# Reading a nanobody interface on a BsuPI domain protein

The starting design is a 122-residue nanobody, and its target is a bacterial protein containing an intracellular proteinase inhibitor BsuPI domain. Nothing here is measured in the laboratory: structures and binding outcomes alike are computed predictions.

Target sequence: MLTGYLFSQEGRPFEITVTPRYVDEKRIVVNVQLTNLTNKPLDYLEGFLLERSSSRKLLDEKRVVLTAGYEPSLETGFASTKSMSYEVSKGKPNTYEFVISKLKFFGESKIFTWHPKAGYIRIE

Starting nanobody: EVQLVESGGGLVQPGGSLTLSCAASGFIDRGYVLAWYRQAPGKKRELVAGILPDGLTFYADSVKGRFTISRDNAKNSVYLQMNSLRAEDTAVYYCAAEPISVTIGGTGEDYWGQGTLVTVSS

Modelled complex:
Amino acid sequence: MLTGYLFSQEGRPFEITVTPRYVDEKRIVVNVQLTNLTNKPLDYLEGFLLERSSSRKLLDEKRVVLTAGYEPSLETGFASTKSMSYEVSKGKPNTYEFVISKLKFFGESKIFTWHPKAGYIRIE
Amino acid sequence: EVQLVESGGGLVQPGGSLTLSCAASGFIDRGYVLAWYRQAPGKKRELVAGILPDGLTFYADSVKGRFTISRDNAKNSVYLQMNSLRAEDTAVYYCAAEPISVTIGGTGEDYWGQGTLVTVSS
Repeated sequence: MLTGYLFSQEGRPFEITVTPRYVDEKRIVVNVQLTNLTNKPLDYLEGFLLERSSSRKLLDEKRVVLTAGYEPSLETGFASTKSMSYEVSKGKPNTYEFVISKLKFFGESKIFTWHPKAGYIRIE
Repeated sequence: EVQLVESGGGLVQPGGSLTLSCAASGFIDRGYVLAWYRQAPGKKRELVAGILPDGLTFYADSVKGRFTISRDNAKNSVYLQMNSLRAEDTAVYYCAAEPISVTIGGTGEDYWGQGTLVTVSS
């Protein structure tokens, strides 16, 4: 079992964009798009969409499954998108960011998390 | 506004124990890995231990089995229990919060405490 930061990688394995868009005066829809840039089909990926105030206080966290085990694997170069609804901030705009919690590649039993600086970290 | 503040450093004899604390208000959430680093005189700063939001821990090889990182969410604090201390553990120890967001264009700046000195000497 590998632990910690042993597999730091050059290049980004996933392209993740988080795009908030006002639907009306009271609602924001936040799109999270994952593109698989690795050379392996992605069987499962989940994480958390974080909503923060302008002062960086965490306001909300929602679990988001971008590739579910019951779906076809997300092939190299393909994207998956999920959307979540939020209320418009009463003051300065809130910000939105995504953190990976768990991922699994097709044909492999190991479960990883992902750290931007350390790469894959095995958790199961 | 948010800060990392270390405490608990001091002078200790070889073989002794010491607990470092880090007040980490604002960093106890899924957006950060919390970690301890150390820097000895004339050496590069090195990772000692880290704890992921889900509680998974990892350690530098030089401290495995002797040091334990832990977190108390109710007290917004991170701890480093250091046992079986050696002269080579002498260093300034820093608490750090490392953003783990993978969002393109997000701000990913690390946050650092001021450091606390640990001296292991007879």

Residues are numbered sequentially along each chain, without an antibody numbering scheme.

The binder's CDR3 loop lies against the target's strands. Its Ser101, Val102 and Thr103 hydrogen-bond to the backbone of target Phe98, while its Ile104 pairs backbone to backbone with target Ile16. Salt bridges join binder Asp29, Arg30 and Asp110 to target Arg52, Glu61 and Lys117, respectively. Binder Val33 and Ile100 rest against target His115, and binder Leu56 meets target Ile123.

## Step 1: T103W

Q: Does the binder bind the target better with T103W?

A: No, it is predicted to bind far worse. In CDR3, Thr103 fits against target Val18 and Glu97 and hydrogen-bonds to the Phe98 backbone. With tryptophan, the binder cannot be placed reliably. The large ring probably does not fit, and it removes a hydroxyl suited to a strand edge. The starting design remains the current lead.

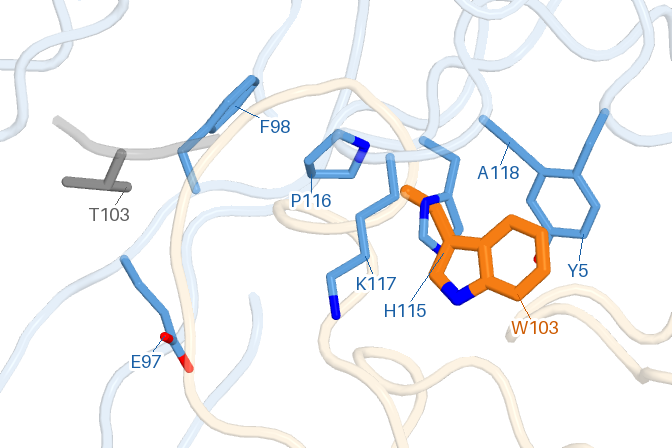
T103W is laid onto the earlier pose, with the old side chain gray, the new one orange and target residues, including Glu97, Phe98 and Pro116, blue. Here and below, any dashes link polar atoms that lie close in one sampled model; the text counts only contacts that most of the models share.

## Step 2: R30E

Q: Is the R30E variant better, worse or tied?

A: Worse, by a large predicted margin. Arg30 in CDR1 leans on target Phe48 and forms a salt bridge with Glu61. The glutamate variant has no dependable pose, plausibly because it puts a negative charge beside an acidic partner. The change is dropped.

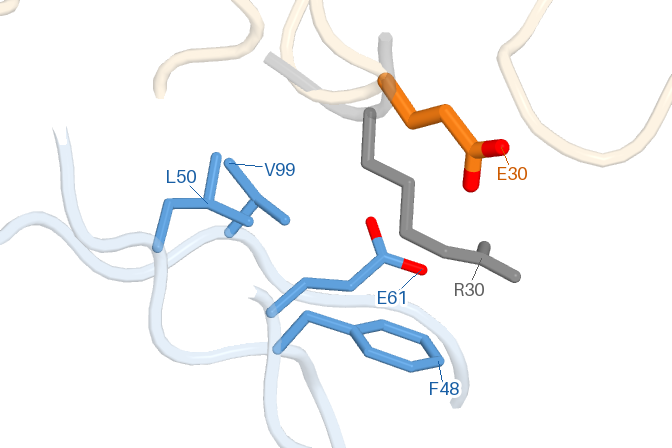
R30E is overlaid on the earlier pose beside target Phe48, Leu50, Glu61 and Val99.

## Step 3: L56Y, S101M and V102I

Q: Does the variant with L56Y, S101M and V102I hold the target more tightly?

A: Seemingly not; its predicted grip loosens sharply. Leu56 in CDR2 touches target Ile123. In CDR3, Ser101 lies against target Glu97, and Val102 nestles among target Ile16, Phe98 and Ile100. Every replacement is larger, and the variant's placement becomes uncertain. Crowding is possible, but no single change can be blamed. None is kept.

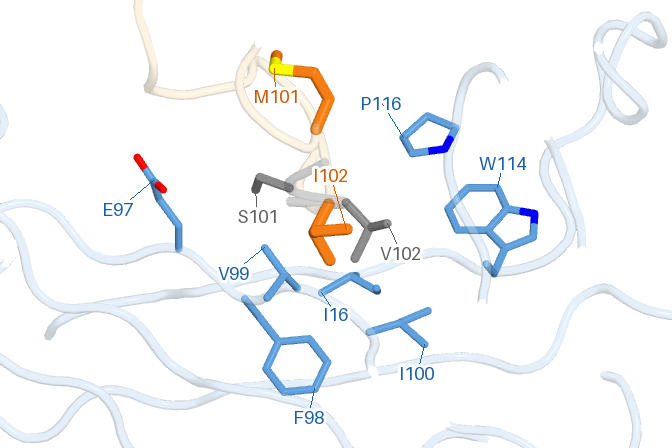
S101M and V102I appear with target residues including Ile16, Glu97, Phe98 and Ile100.

## Step 4: D29S

Q: Does D29S make the binder bind better?

A: No, computed binding is far worse. Asp29 in CDR1 pairs with target Arg52 and rests against Leu58. With serine, no trustworthy pose emerges. Serine is polar but shorter and uncharged, which suggests that polarity alone cannot replace the salt bridge. Aspartate stays.

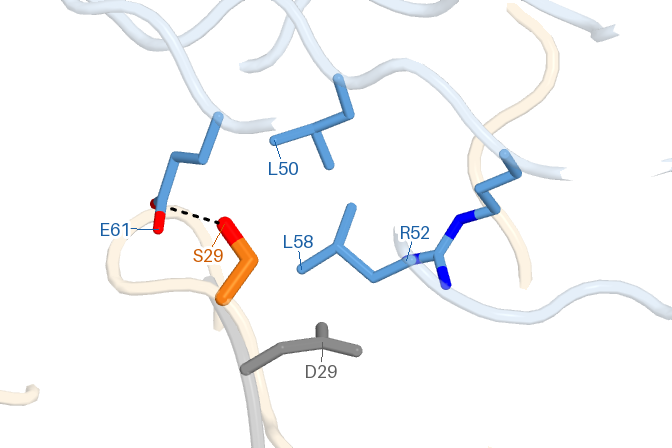
D29S is shown with target Leu50, Arg52, Leu58 and Glu61.

## Step 5: I104L

Q: Which label fits I104L: better, worse or tie?

A: A predicted tie. Like isoleucine, leucine at this CDR3 position touches target Glu15 and makes the backbone hydrogen bond with Ile16, and it also reaches Thr17. The pose shifts: binder Phe58 meets target His115 and Ile121, binder Glu98 forms a salt bridge with target Lys117, and binder Ile100 leaves His115. The rearrangement brings no clear advantage, so the current lead stands.

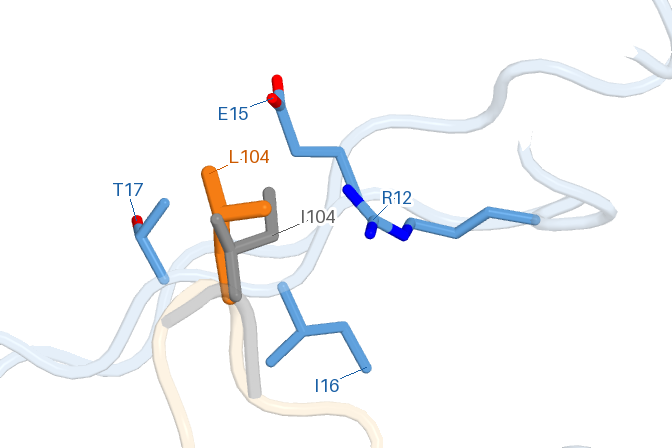
I104L is shown beside target Arg12, Glu15, Ile16 and Thr17.

## Step 6: R30Y

Q: Does the R30Y variant hold on more tightly?

A: Seemingly not; its modelled grip is far looser. Tyrosine could in principle take over the contact between binder Arg30 and target Phe48, but it offers Glu61 no positive charge. The variant finds no convincing placement, suggesting that an aromatic ring cannot make up for the ion pair. Arginine stays.

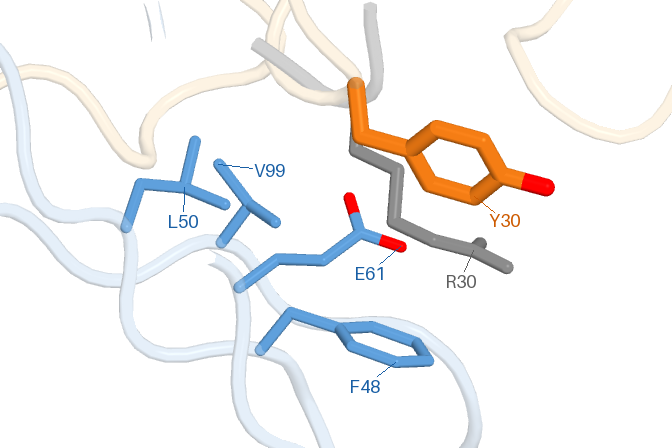
R30Y is laid onto the earlier pose near target Phe48, Leu50, Glu61 and Val99.

## Step 7: D29W, D54R and F58I

Q: Is binding better with D29W, D54R and F58I together?

A: No, it is predicted to be far worse, and the pose is unreliable. In the current lead's CDR2, Asp54 only grazes target Ile123, and Phe58 has no consistent partner. Losing the bridge from binder Asp29 to target Arg52 is a likely cause, given D29S, although the other changes may contribute. All are discarded.

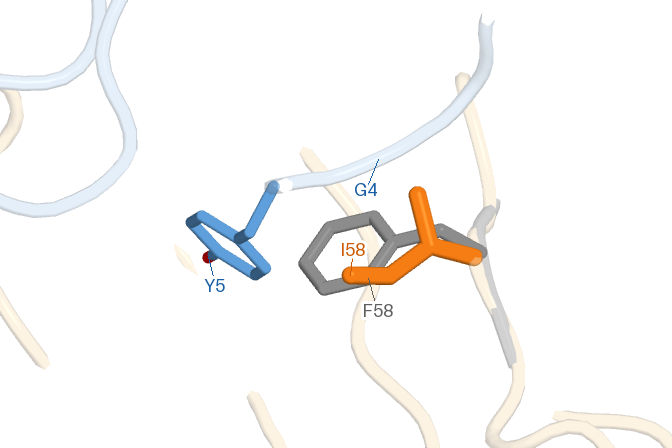
F58I is overlaid on the earlier pose with target Gly4 and Tyr5.

## Step 8: P99N

Q: Better, worse or tie for P99N?

A: Better, by prediction. Pro99 in CDR3 just brushes target Pro116. Asparagine keeps that faint contact and lightly touches target Arg56 and Glu97 too. Such marginal contacts hardly explain the gain; perhaps a freer backbone helps, or an amide suits these charged neighbors. The P99N variant becomes the current lead.

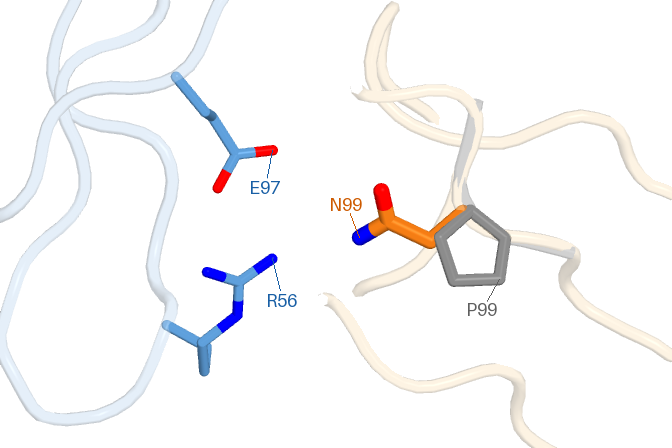
P99N is shown with target Arg56 and Glu97.

## Step 9: D29Y

Q: Does the D29Y variant grip the target more firmly?

A: Seemingly not; its computed hold weakens greatly. A bulky, neutral ring replaces the CDR1 carboxylate beside target Arg52 and Leu58, and the binder's position becomes doubtful. Small and large neutral replacements have now both fared badly, pointing to charge more than size. The change is rejected.

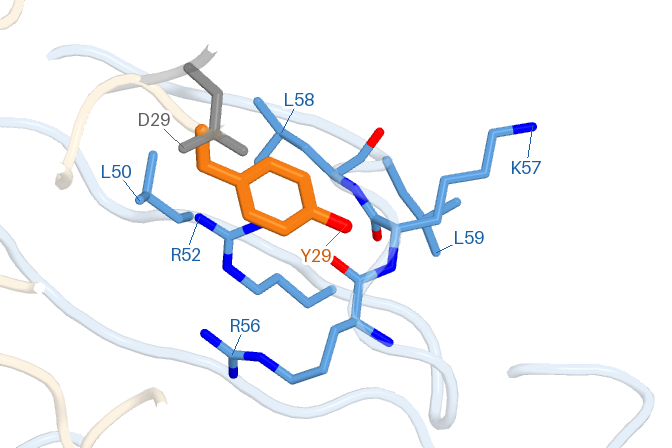
D29Y is laid onto the earlier pose among target residues including Arg52, Arg56 and Leu58.

## Step 10: I104Y

Q: Does the binder bind better with I104Y?

A: No, predicted binding is worse. In the current lead, Ile104 lies along target Glu15, Ile16 and Thr17, with a backbone hydrogen bond to Ile16. Tyrosine loses that bond and sits against target Val18 and Pro20 instead.

The disturbance spreads along CDR3. Binder Ser101 trades its hydrogen bond to target Phe98 for one to Glu97, and binder Val102 loses its packing against target Phe98 and Ile100. Accommodating the ring appears to pull the loop out of its seat. Isoleucine stays.

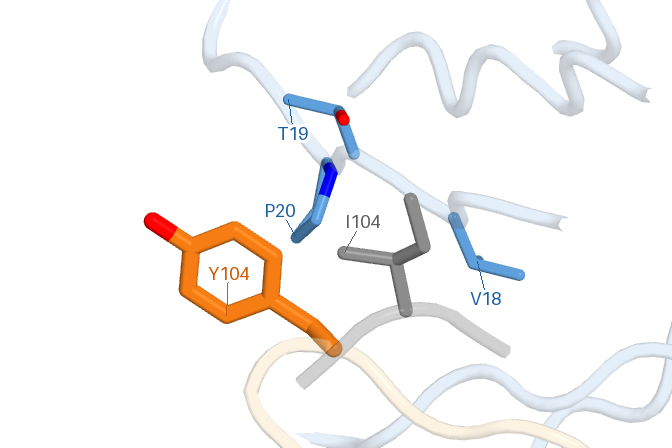
I104Y is shown with the old binder laid onto the new pose, near target Val18, Thr19 and Pro20.

## Step 11: L52F

Q: Does L52F rank as better, worse or tied?

A: Better, in predicted binding. Leu52 in CDR2 contacts target Thr113, whereas phenylalanine extends to His115 and Ile121 as well. Binder Phe58 also settles against target His115, although binder Ile104 loses its packing with target Ile16. The broad, flat ring probably covers this strand surface more fully than leucine can. L52F joins P99N in the current lead.

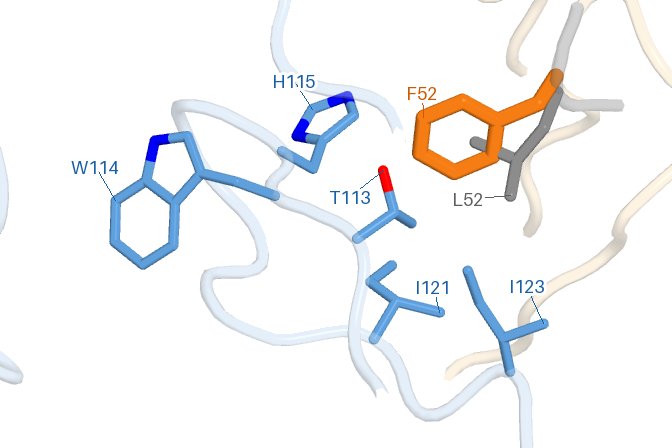
L52F is shown with target Thr113, Trp114, His115, Ile121 and Ile123.

## Step 12: T103S

Q: Does the T103S variant hold the target more tightly?

A: Seemingly not; its predicted grip stays similar. Serine preserves this CDR3 position's contact with target Val18 and its hydrogen bond to the Phe98 backbone, while giving up packing against Glu97. Set beside T103W, this suggests that a small hydroxyl-bearing residue suffices and the methyl group is dispensable. The current lead keeps threonine.

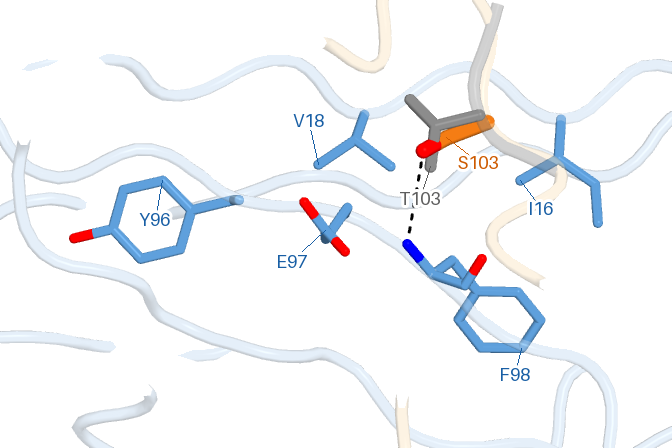
T103S appears with target Ile16, Val18, Tyr96, Glu97 and Phe98.

## Step 13: P53Y, L56V and G106S

Q: Does the binder bind better with P53Y, L56V and G106S?

A: Yes, computed binding is better. In CDR2, Leu56 now only skims target Thr113, Ile121, Arg122 and Ile123, whereas valine sits properly against Ile123. Binder position 53 has no stable target contact as either proline or tyrosine. In CDR3, Ser106 lightly touches target Glu97, where glycine had no regular partner, and binder Ile100 gains contact with target His115.

A snugger local fit may explain the gain, but the credit cannot be divided among the changes. All three enter the current lead.

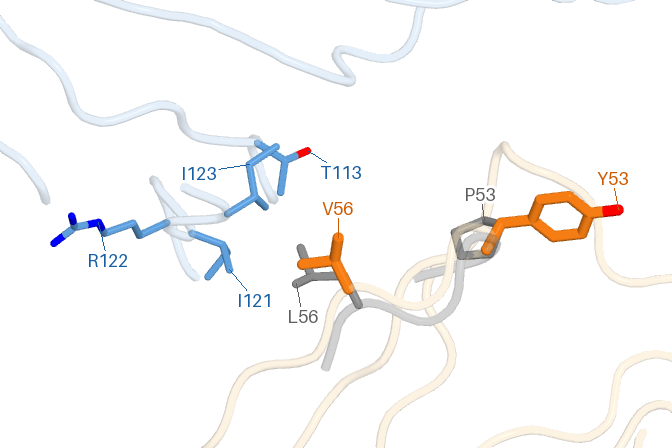
L56V and P53Y are shown with target Thr113, Ile121, Arg122 and Ile123.

## Step 14: R30P

Q: Is R30P better, worse or a tie?

A: Worse, by prediction. Binder Arg30 now lies against target Phe48 and Val99 while bridging to Glu61. Proline still touches Glu61 but loses the salt bridge and the hydrophobic contacts. Together with R30E and R30Y, this suggests that the site favors both reach and positive charge. The current lead is unchanged.

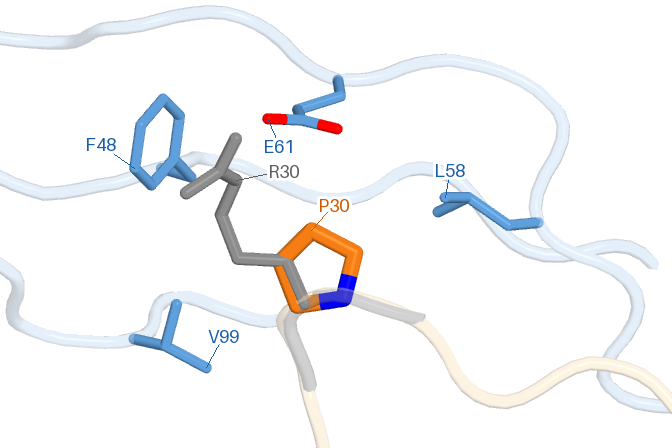
R30P is shown beside target Phe48, Leu58, Glu61 and Val99.

## Step 15: S101N

Q: Does S101N tighten the binder's hold?

A: Seemingly not; the modelled hold is about the same. Like serine, asparagine at this CDR3 position rests against target Glu97 and hydrogen-bonds to the Phe98 backbone. Binder Ile104 also picks up target Arg12, without evident benefit. Either compact polar residue appears able to do the job, and serine is retained.

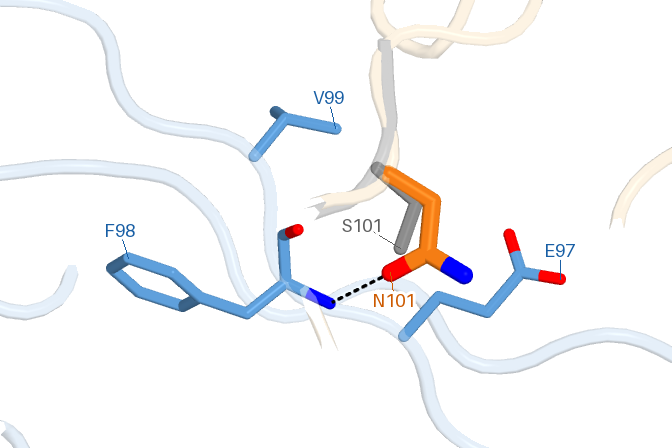
S101N appears with target Glu97, Phe98 and Val99.

## Step 16: S101F

Q: Is the target bound better with S101F?

A: No, the prediction is worse. Phenylalanine keeps serine's contact with target Glu97 and adds Val99, but the hydrogen bond to the Phe98 backbone disappears. Binder Glu98 also loses its hydrogen bond to target His115. Since asparagine keeps the Phe98 bond and ties, polar bonding probably matters more here than added hydrophobic surface. The change is dropped.

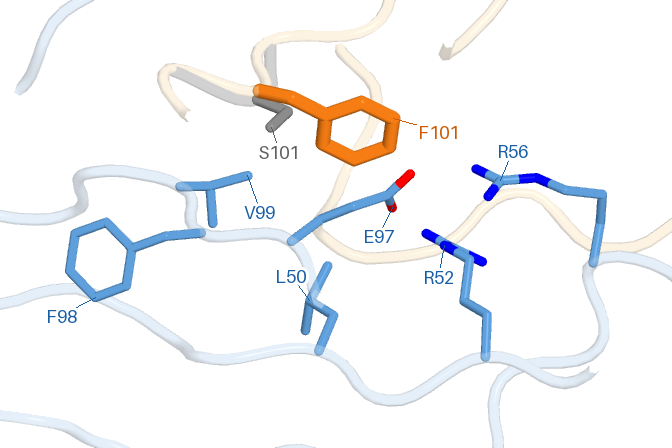
S101F is shown among target residues including Arg52, Glu97, Phe98 and Val99.

## Step 17: Y32F

Q: Which label fits Y32F: better, worse or tie?

A: A computed tie. Tyr32 in CDR1 hydrogen-bonds to target Arg56. Phenylalanine lacks the hydroxyl, loses that bond and merely grazes target Arg52. The bond seems to contribute little, perhaps because water can satisfy the arginine just as well. Tyrosine stays in the current lead.

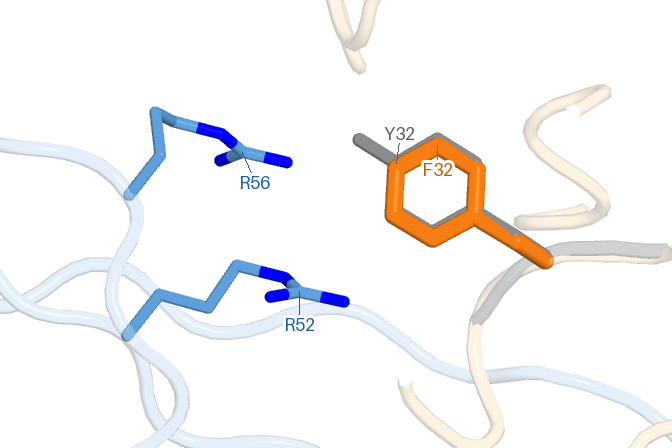
Y32F is shown with target Arg52 and Arg56.

## The resulting design

The best design overall is the lead from step 13, carrying L52F, P53Y, L56V, P99N and G106S. It is predicted to bind far better than the start, and its interface is modelled with confidence.

Final sequence: EVQLVESGGGLVQPGGSLTLSCAASGFIDRGYVLAWYRQAPGKKRELVAGIFYDGVTFYADSVKGRFTISRDNAKNSVYLQMNSLRAEDTAVYYCAAENISVTIGSTGEDYWGQGTLVTVSS

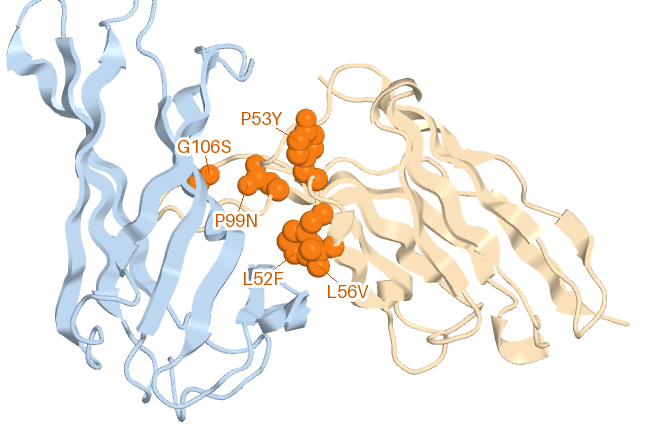
The whole final complex shows the target in pale blue and the binder in pale orange, with side chains that differ from the start as orange spheres.

## What this target wants from a binder

The predictions favor a CDR3 that hydrogen-bonds to the target backbone at Phe98 and Ile16. That suits compact polar residues at binder positions 101 (serine or asparagine) and 103 (threonine or serine), and an aliphatic residue at 104 (isoleucine or leucine). Binder Val102, never varied alone, supplies hydrophobic contact with target Ile16, Phe98 and Ile100.

In CDR1, they favor complementary charges: Asp29 facing target Arg52, and Arg30 facing target Glu61. The hydroxyl of binder Tyr32 appears optional. In CDR3, Glu98 and Asp110 pair with target Lys117, though their importance is untested.

In CDR2, they favor an aromatic Phe52 over target Thr113, Trp114, His115 and Ile121, with binder Val56 and Phe58 extending the hydrophobic cover. Binder Tyr53, Val56 and Ser106 are supported only as a group, while asparagine is preferred to proline at binder position 99 in its own right.

The predictions argue against removing the charge at binder position 29 or 30, and against bulky aromatic residues at 101, 103 or 104, where the loop lies close against the target's strands.